A lone tyrosine sits amid the leucines and valines of this binding site, on a mostly helical, nonpolar surface bordered by glutamates. The target is the small subunit of exodeoxyribonuclease 7 from Bacillota.

Target sequence: MQFESAIKKLEEIVAKLEGGEVTLDEAMALYLAGVEALKNCEKLLIEAEQKVEIILRDERTAFVEG

We start from an 85-residue minibinder that meets it with two helices: MASESERIERLLAIAMVIEGIREMLLDLLSELLENAEESGESDEEEEEIIKRIISLIDRLSRTRDRIMEEAEEEEEEERRRRSRQ

Backbone model:
Amino acid sequence: MQFESAIKKLEEIVAKLEGGEVTLDEAMALYLAGVEALKNCEKLLIEAEQKVEIILRDERTAFVEG
Amino acid sequence: MASESERIERLLAIAMVIEGIREMLLDLLSELLENAEESGESDEEEEEIIKRIISLIDRLSRTRDRIMEEAEEEEEEERRRRSRQ
């Protein structure tokens, strides 16, 4: 789910870059938005790995995200 | 002389932006594939995300190539203008 939001944003960014009507200022803004979206994806992967380690520690863990 | 150079520089800068995003997506894809292989599990949702990332990488590659070709054409046109002196 959280990956979906980030991927949709990346798809929008790529579509604008494909359009060929982007100024340099717009391209830089799209780059920064892409960096932010990809950082969110990386954070989600790290959090998923950490949750696996917590499960192995015999503690009850609420599964609050999908 | 500087004006045509600025148009070429703009195209190259946009291509570099695209390449930067493409490289970050390749890194993300690599992490997702390693994660899937290590777990020995692959659900449909994760496979769909991987396919979308691959599609984005391919689209960025094509866009970068198109922009690079445009920059080469602008450079050739600039050389022709200079040779008419």
């Amino acid at each position: 789910m959280q990956f979906e939001s980030a991927i949709k944003k990346l798809e929008e960014i790529v579509a604008k870059l494909e359009g060929g009507e982007v100024t340099l200022d717009e391209a830089m803004a799209l780059y920064l938005a892409g960096v932010e979206a990809l950082k969110n994806c990386e954070k989600l992967l790290i959090e998923a790995e950490q949750k696996v380690e917590i499960i192995l520690r015999d503690e009850r863990t609420a599964f609050v995200e999908g | 002389m500087a004006s045509e150079s600025e148009r070429i520089e703009r195209l190259l800068a946009i291509a570099m932006v695209i390449e930067g995003i493409r490289e970050m997506l390749l890194d993300l894809l690599s992490e997702l594939l390693e994660n899937a292989e290590e777990s020995g599990e692959s659900d449909e949702e994760e496979e769909e995300i991987i396919k979308r990332i691959i599609s984005l990488i391919d689209r960025l590659s094509r866009t970068r190539d198109r922009i690079m070709e445009e920059a080469e054409e602008e450079e050739e046109e600039e050389r022709r203008r200079r040779s008419r002196q």

All structures and effects here come from computation, and none is measured at the bench. Each variant adds several mutations to the working design, the best binder so far. Mutations are always in the binder, and target residues are identified as such.

What happens with Gly20→Asp, Leu28→Ala, Leu32→Ser and Arg59→Gln?

Prediction: Binding weakens greatly, and the variant cannot be placed reliably on the target. In the starting design, Leu28 and Leu32 together cover target Phe3, Leu38, Cys41 and Leu45, while Arg59 forms a salt bridge with target Glu18. Smaller side chains probably give up that packing, and neutral glutamine cannot pair charges. Asp20 also puts a charge where glycine grazes target Tyr31.

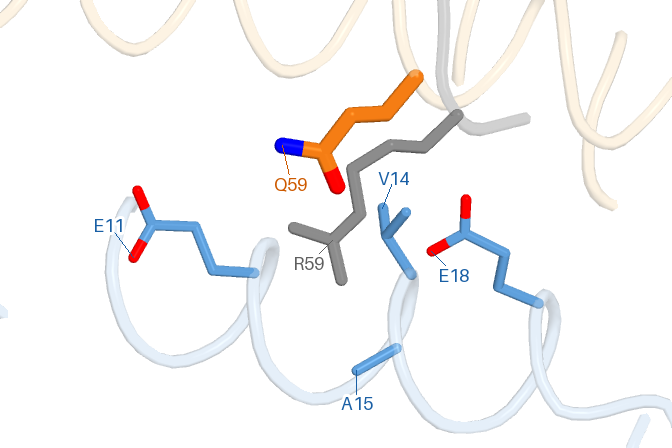
Arg59→Gln near target Val14 and Glu18, with the old side chain gray, the new one orange and target residues blue. The close-ups each come from a single predicted structure, whose polar contacts are dashed; the text goes by what most predictions agree on, which may be fewer bonds.

How does the first helix take Arg10→Leu, Val17→Met and Ile21→Tyr?

Prediction: The set is expected to weaken binding sharply. Leu10 trades a hydrogen bond to the target's Val22 backbone for packing against its Leu24. Met17 adds target Met28, and Tyr21 reaches beyond target Tyr31 to Ile13, Leu17, Gly34 and Leu38. Yet binder Ile18 loses target Leu17, and binder Leu28 loses target Leu38, so the larger residues may be displacing their neighbours.

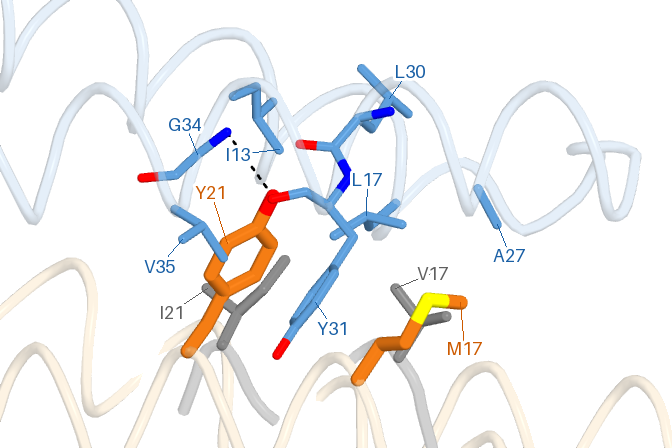
Ile21→Tyr and Val17→Met among target Ile13, Leu17, Ala27 and Tyr31.

What about Leu25→Gln, Glu31→Asn and Arg66→His?

Prediction: These mutations weaken modelled binding. Asn31 removes a negative charge beside target Glu42 but makes little contact. Polar Gln25 lies against target Leu10 instead of Leu38, and His66 drops arginine's hydrogen bond to the backbone of target Glu18. The losses plausibly outweigh any relief from repulsion.

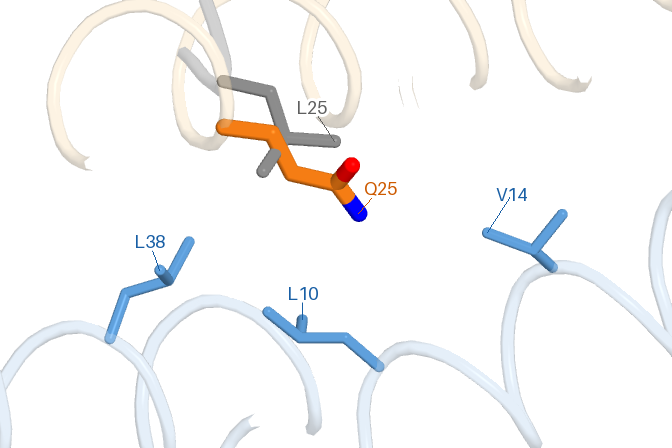
Leu25→Gln with target Leu10, Val14 and Leu38.

Where do Leu32→Ala, Ile49→Leu and Arg66→Ala leave us?

Prediction: Binding is computed to weaken. Leu49 keeps isoleucine's contacts with target Phe3 and Ile7, so suspicion falls on the alanines. Whereas Leu32 rests against target Phe3 and Leu45, Ala32 only brushes the latter, and Ala66 cannot supply the hydrogen bond to target Glu18.

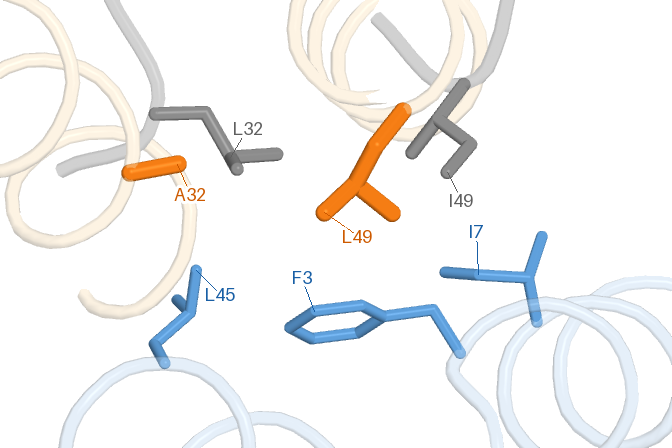
Ile49→Leu and Leu32→Ala beside target Phe3, Ile7 and Leu45.

What would you expect from Ala13→Glu, Ile14→Glu and Leu56→Ala?

Prediction: Expected binding weakens severely, with no dependable arrangement of the complex. The glutamates bring charge to positions near the target's nonpolar Val22, Leu24 and Ala27, where shedding water could be costly. On the second helix, alanine is probably too short to replace Leu56 against target Leu10, Glu11 and Val14.

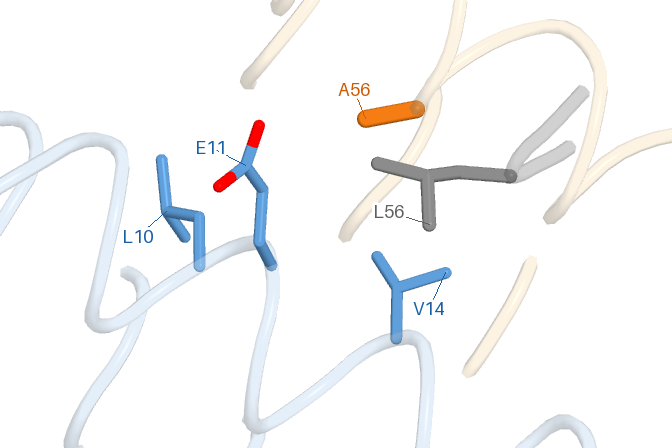
Leu56→Ala opposite target Leu10, Glu11 and Val14.

How do Arg10→Glu, Asn35→Leu and Glu48→Arg fare?

Prediction: Together they are predicted to strengthen binding. Asn35 hardly reaches target Leu45, but Leu35 settles against target Ala48, Glu49 and Val52, plausibly extending the buried surface. At position 10, the hydrogen bond moves from the backbone of target Val22 to that of Leu24, and binder Ile14 gains packing with target Thr23 and Leu24. Position 48 makes no lasting contact either way. All three mutations enter the working design.

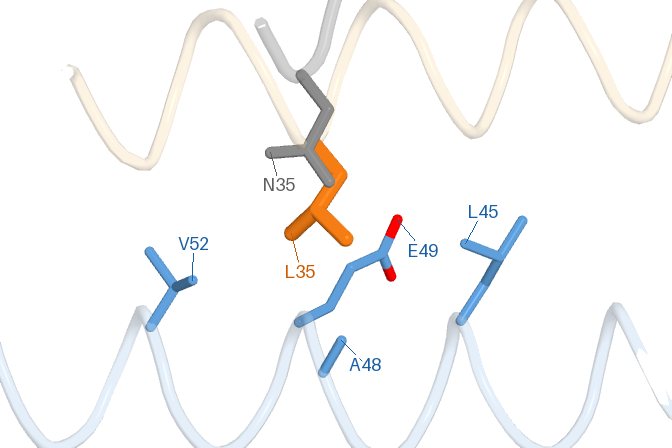
Asn35→Leu with target Leu45, Ala48, Glu49 and Val52.

What follows from Leu28→Phe, Glu31→Asp, Leu56→Phe and Arg59→Lys?

Prediction: Modelled binding weakens greatly, and the binder's position becomes uncertain. Leu28 fits against target Leu38, Cys41 and Leu45, and Leu56 against target Leu10, Glu11 and Val14, where rigid rings may fit poorly. The other mutations preserve charge but shorten the reach toward target Glu42 and Glu18.

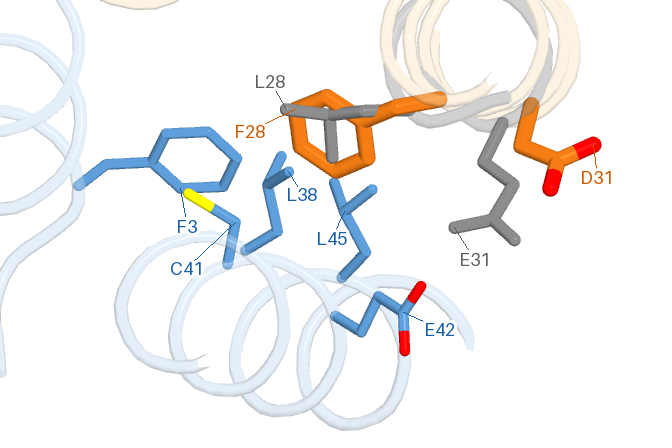
Leu28→Phe and Glu31→Asp, laid onto the earlier design's pose, near target Leu38, Cys41, Glu42 and Leu45.

And if the mutations are Met24→Val, Ile49→Phe, Arg52→Lys and Arg66→Tyr?

Prediction: They weaken computed binding by a wide margin, leaving no trustworthy complex to inspect. Met24 spans target Tyr31, Val35 and Leu38, which short, branched valine is unlikely to manage. Arg52's salt bridges with target Glu4 and Glu11 may also suffer, and the two new rings cannot be judged separately.

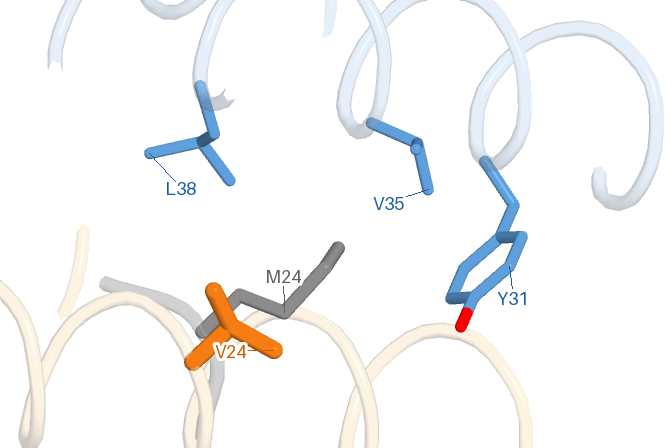
Met24→Val, superimposed on the earlier design's pose, with target Tyr31, Val35 and Leu38.

What do Glu10→Met, Leu28→Phe, Leu56→Lys and Arg66→Asn do?

Prediction: Much weaker binding is expected, and no convincing placement emerges. Methionine cannot reproduce Glu10's side-chain hydrogen bonding at the backbone of target Leu24. Lysine brings charge toward target Leu10 and Val14, and Phe28 may crowd the surface around target Cys41. Any of these could contribute.

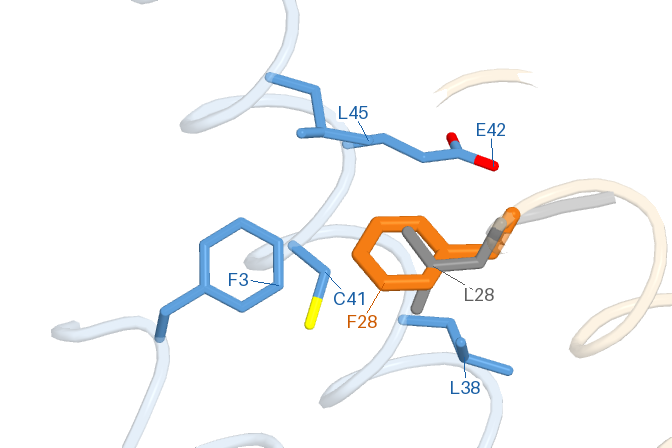
Leu28→Phe, overlaid on the earlier design's pose, beside target Leu38, Cys41 and Leu45.

Which way do Leu28→Ile, Glu31→Met, Glu38→Lys and Ile49→Arg move the design?

Prediction: This combination strengthens modelled binding. Met31 replaces a like-charge encounter with packing along target Glu42 and Leu45. Lys38 forms salt bridges with target Glu49 and Glu53, while Arg49 pairs with target Glu4 and lies against target Phe3 and Ile7. Ile28 exchanges target Leu38 for Glu42, and binder Leu32 regains target Phe3. A better match to the acidic border is a likely explanation, though no mutation is tested alone. All four are carried forward.

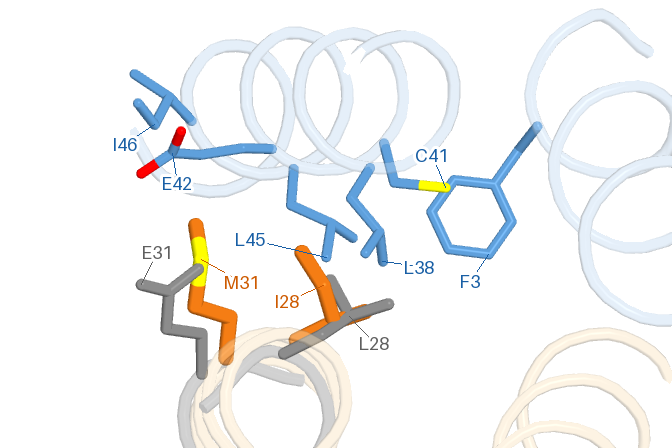
Leu28→Ile and Glu31→Met facing target Cys41, Glu42 and Leu45.

What comes of Leu25→Val, Glu45→Arg, Arg52→Asn and Leu60→Asn?

Prediction: Binding is predicted to weaken steeply, with no settled docking arrangement. Arg45 removes a negative charge near target Glu4, which looks helpful. However, Asn52 cannot keep the salt bridge to target Glu11, and replacing the two leucines probably erodes packing against target Leu38 and Val14.

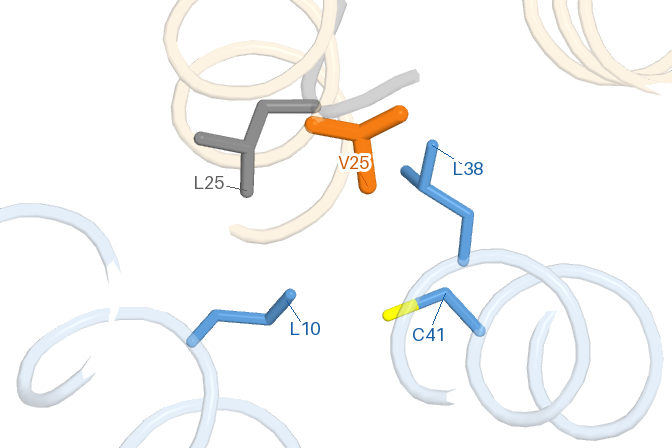
Leu25→Val near target Leu10, Leu38 and Cys41.

How would you judge Ile14→Tyr, Leu35→Phe and Ile53→Thr?

Prediction: The calculation points to weaker binding. Tyr14 gains a hydrogen bond to the backbone of target Leu17 but leaves target Thr23 and Leu24, and binder Glu10 loses its own hydrogen bond. Phe35 reaches the same partners as leucine, while Thr53 scarcely meets target Ile7. Binder Ile18 and Arg49 also lose packing, so the new bond apparently fails to repay the disruption.

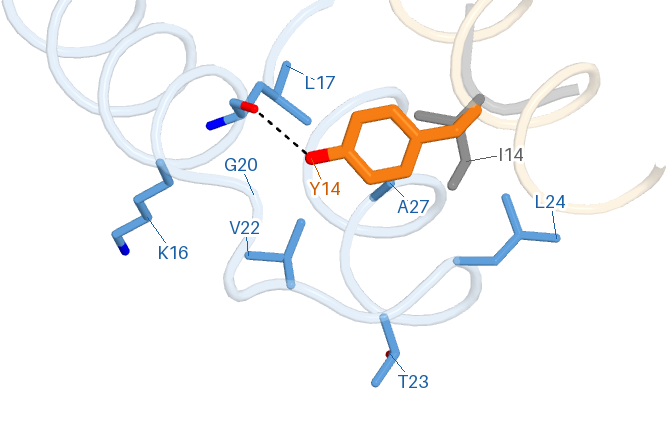
Ile14→Tyr among target Leu17, Val22, Thr23, Leu24 and Ala27.

What is the effect of Ile21→Leu, Thr63→Ser and Ile67→Leu?

Prediction: Binding is expected to strengthen. Leu21 keeps target Tyr31 and adds target Gly34; leucine branches farther from the backbone, which may suit the hollow that glycine leaves. Ser63 only skims target Glu18, position 67 stays out of steady contact, and binder Met24 loses target Tyr31. The contacts therefore explain the gain only in part. This variant becomes the working design.

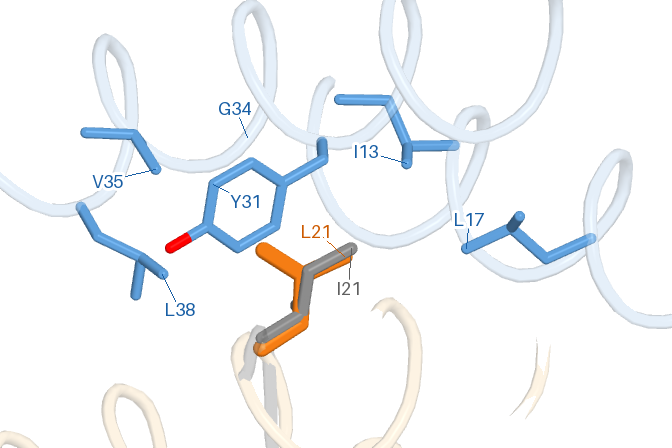
Ile21→Leu beside target Tyr31, Gly34 and Val35.

How does the binder respond to Ile14→Tyr, Gly20→Ala, Leu25→Tyr and Leu56→Ile?

Prediction: Computed binding weakens drastically, and the complex has no reliable geometry. Ile14 nestles against target Val22, Thr23, Leu24 and Ala27, and Leu25 against target Leu38, so tyrosines may be too bulky. The subtler changes, near target Tyr31 and Val14, could also matter.

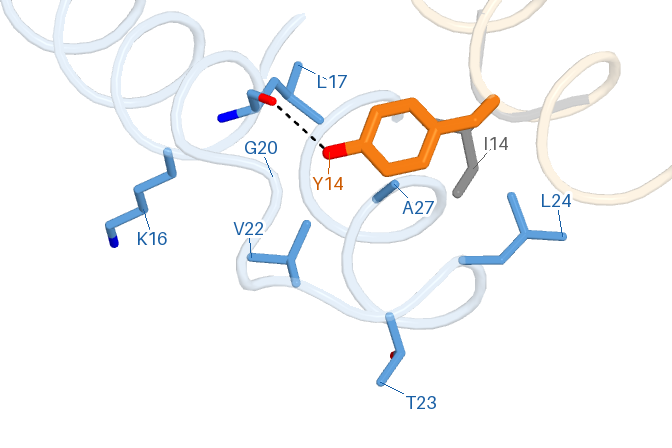
Ile14→Tyr with target Val22, Thr23, Leu24 and Ala27.

What should we make of Glu10→Ile, Leu56→Asn, Ser63→Tyr and Arg66→Tyr?

Prediction: They are predicted to weaken binding. Asn56 hydrogen-bonds to target Glu11, and Tyr63 to the backbone of target Leu17, while Tyr66 finds no stable partner. But position 56 gives up target Leu10 and Val14, Ile10 loses the hydrogen bond to target Leu24, and binder Ala13 and Ile14 stop packing there. The new polar contacts seem a poor exchange.

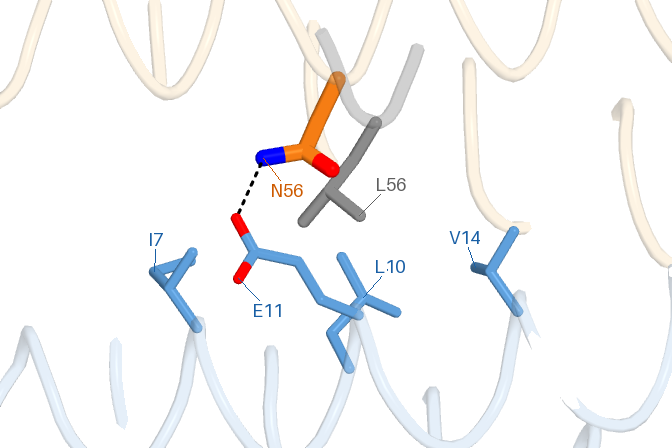
Leu56→Asn facing target Leu10, Glu11 and Val14.

What results from Ala13→Gln, Leu25→Ile, Ile28→Leu and Leu56→Phe?

Prediction: Modelled binding weakens greatly. Gln13, Ile25 and Phe56 keep their predecessors' partners, while Leu28 touches target Phe3 in place of Glu42. Elsewhere, binder Lys38 loses its salt bridge to target Glu53, and binder Ile14 and Arg49 lose target Thr23 and Ile7, respectively. These scattered losses suggest a shifted fit but do not fully explain so large a drop.

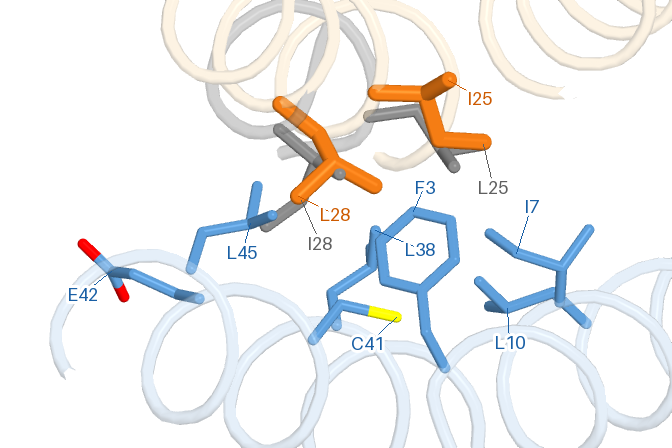
Ile28→Leu and Leu25→Ile among target Phe3, Leu38, Cys41 and Leu45.

The best design overall is the variant that introduces Ile21→Leu, Thr63→Ser and Ile67→Leu. It inherits Arg10→Glu, Asn35→Leu and Glu48→Arg, along with Leu28→Ile, Glu31→Met, Glu38→Lys and Ile49→Arg. It is predicted to bind far more strongly than the start, through a confidently modelled interface.

Its sequence is: MASESERIEELLAIAMVIEGLREMLLDILSMLLELAEKSGESDEEEERRIKRIISLIDRLSRSRDRLMEEAEEEEEEERRRRSRQ

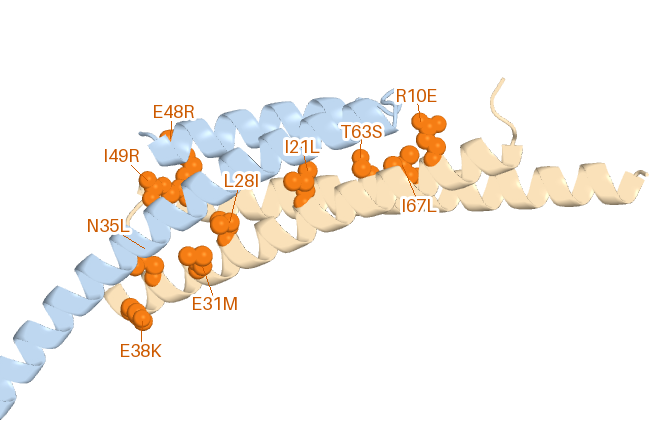
The whole final complex, with the target pale blue, the binder pale orange and side chains that differ from the start as orange spheres.

So what does this target want? The predictions favor a long stripe of nonpolar, nonaromatic side chains. On the binder's first helix, Ala13, Ile14 and Ile18 cover the region of target Leu17 and Leu24, where binder Glu10 adds a hydrogen bond to the backbone. Binder Val17 and Leu21 meet target Tyr31, and binder Met24, Leu25, Ile28, Met31, Leu32 and Leu35 follow the target from Val35 to Val52. On the second helix, Ile53, Leu56 and Leu60 cover target Ile7, Leu10 and Val14.

Along the edges, the predictions favor long, positive side chains: binder Lys38 for target Glu49 and Glu53, and binder Arg49, Arg52 and Arg59 for target Glu4, Glu11 and Glu18, respectively.

They generally disfavor shrinking the stripe's residues, making them polar or enlarging them into aromatic rings. Every variant replacing binder Ile14, Leu25 or Leu56 is predicted to bind more weakly. Those mutations always come with others, so keeping these three residues is a reasonable inference, with their individual contributions still untested.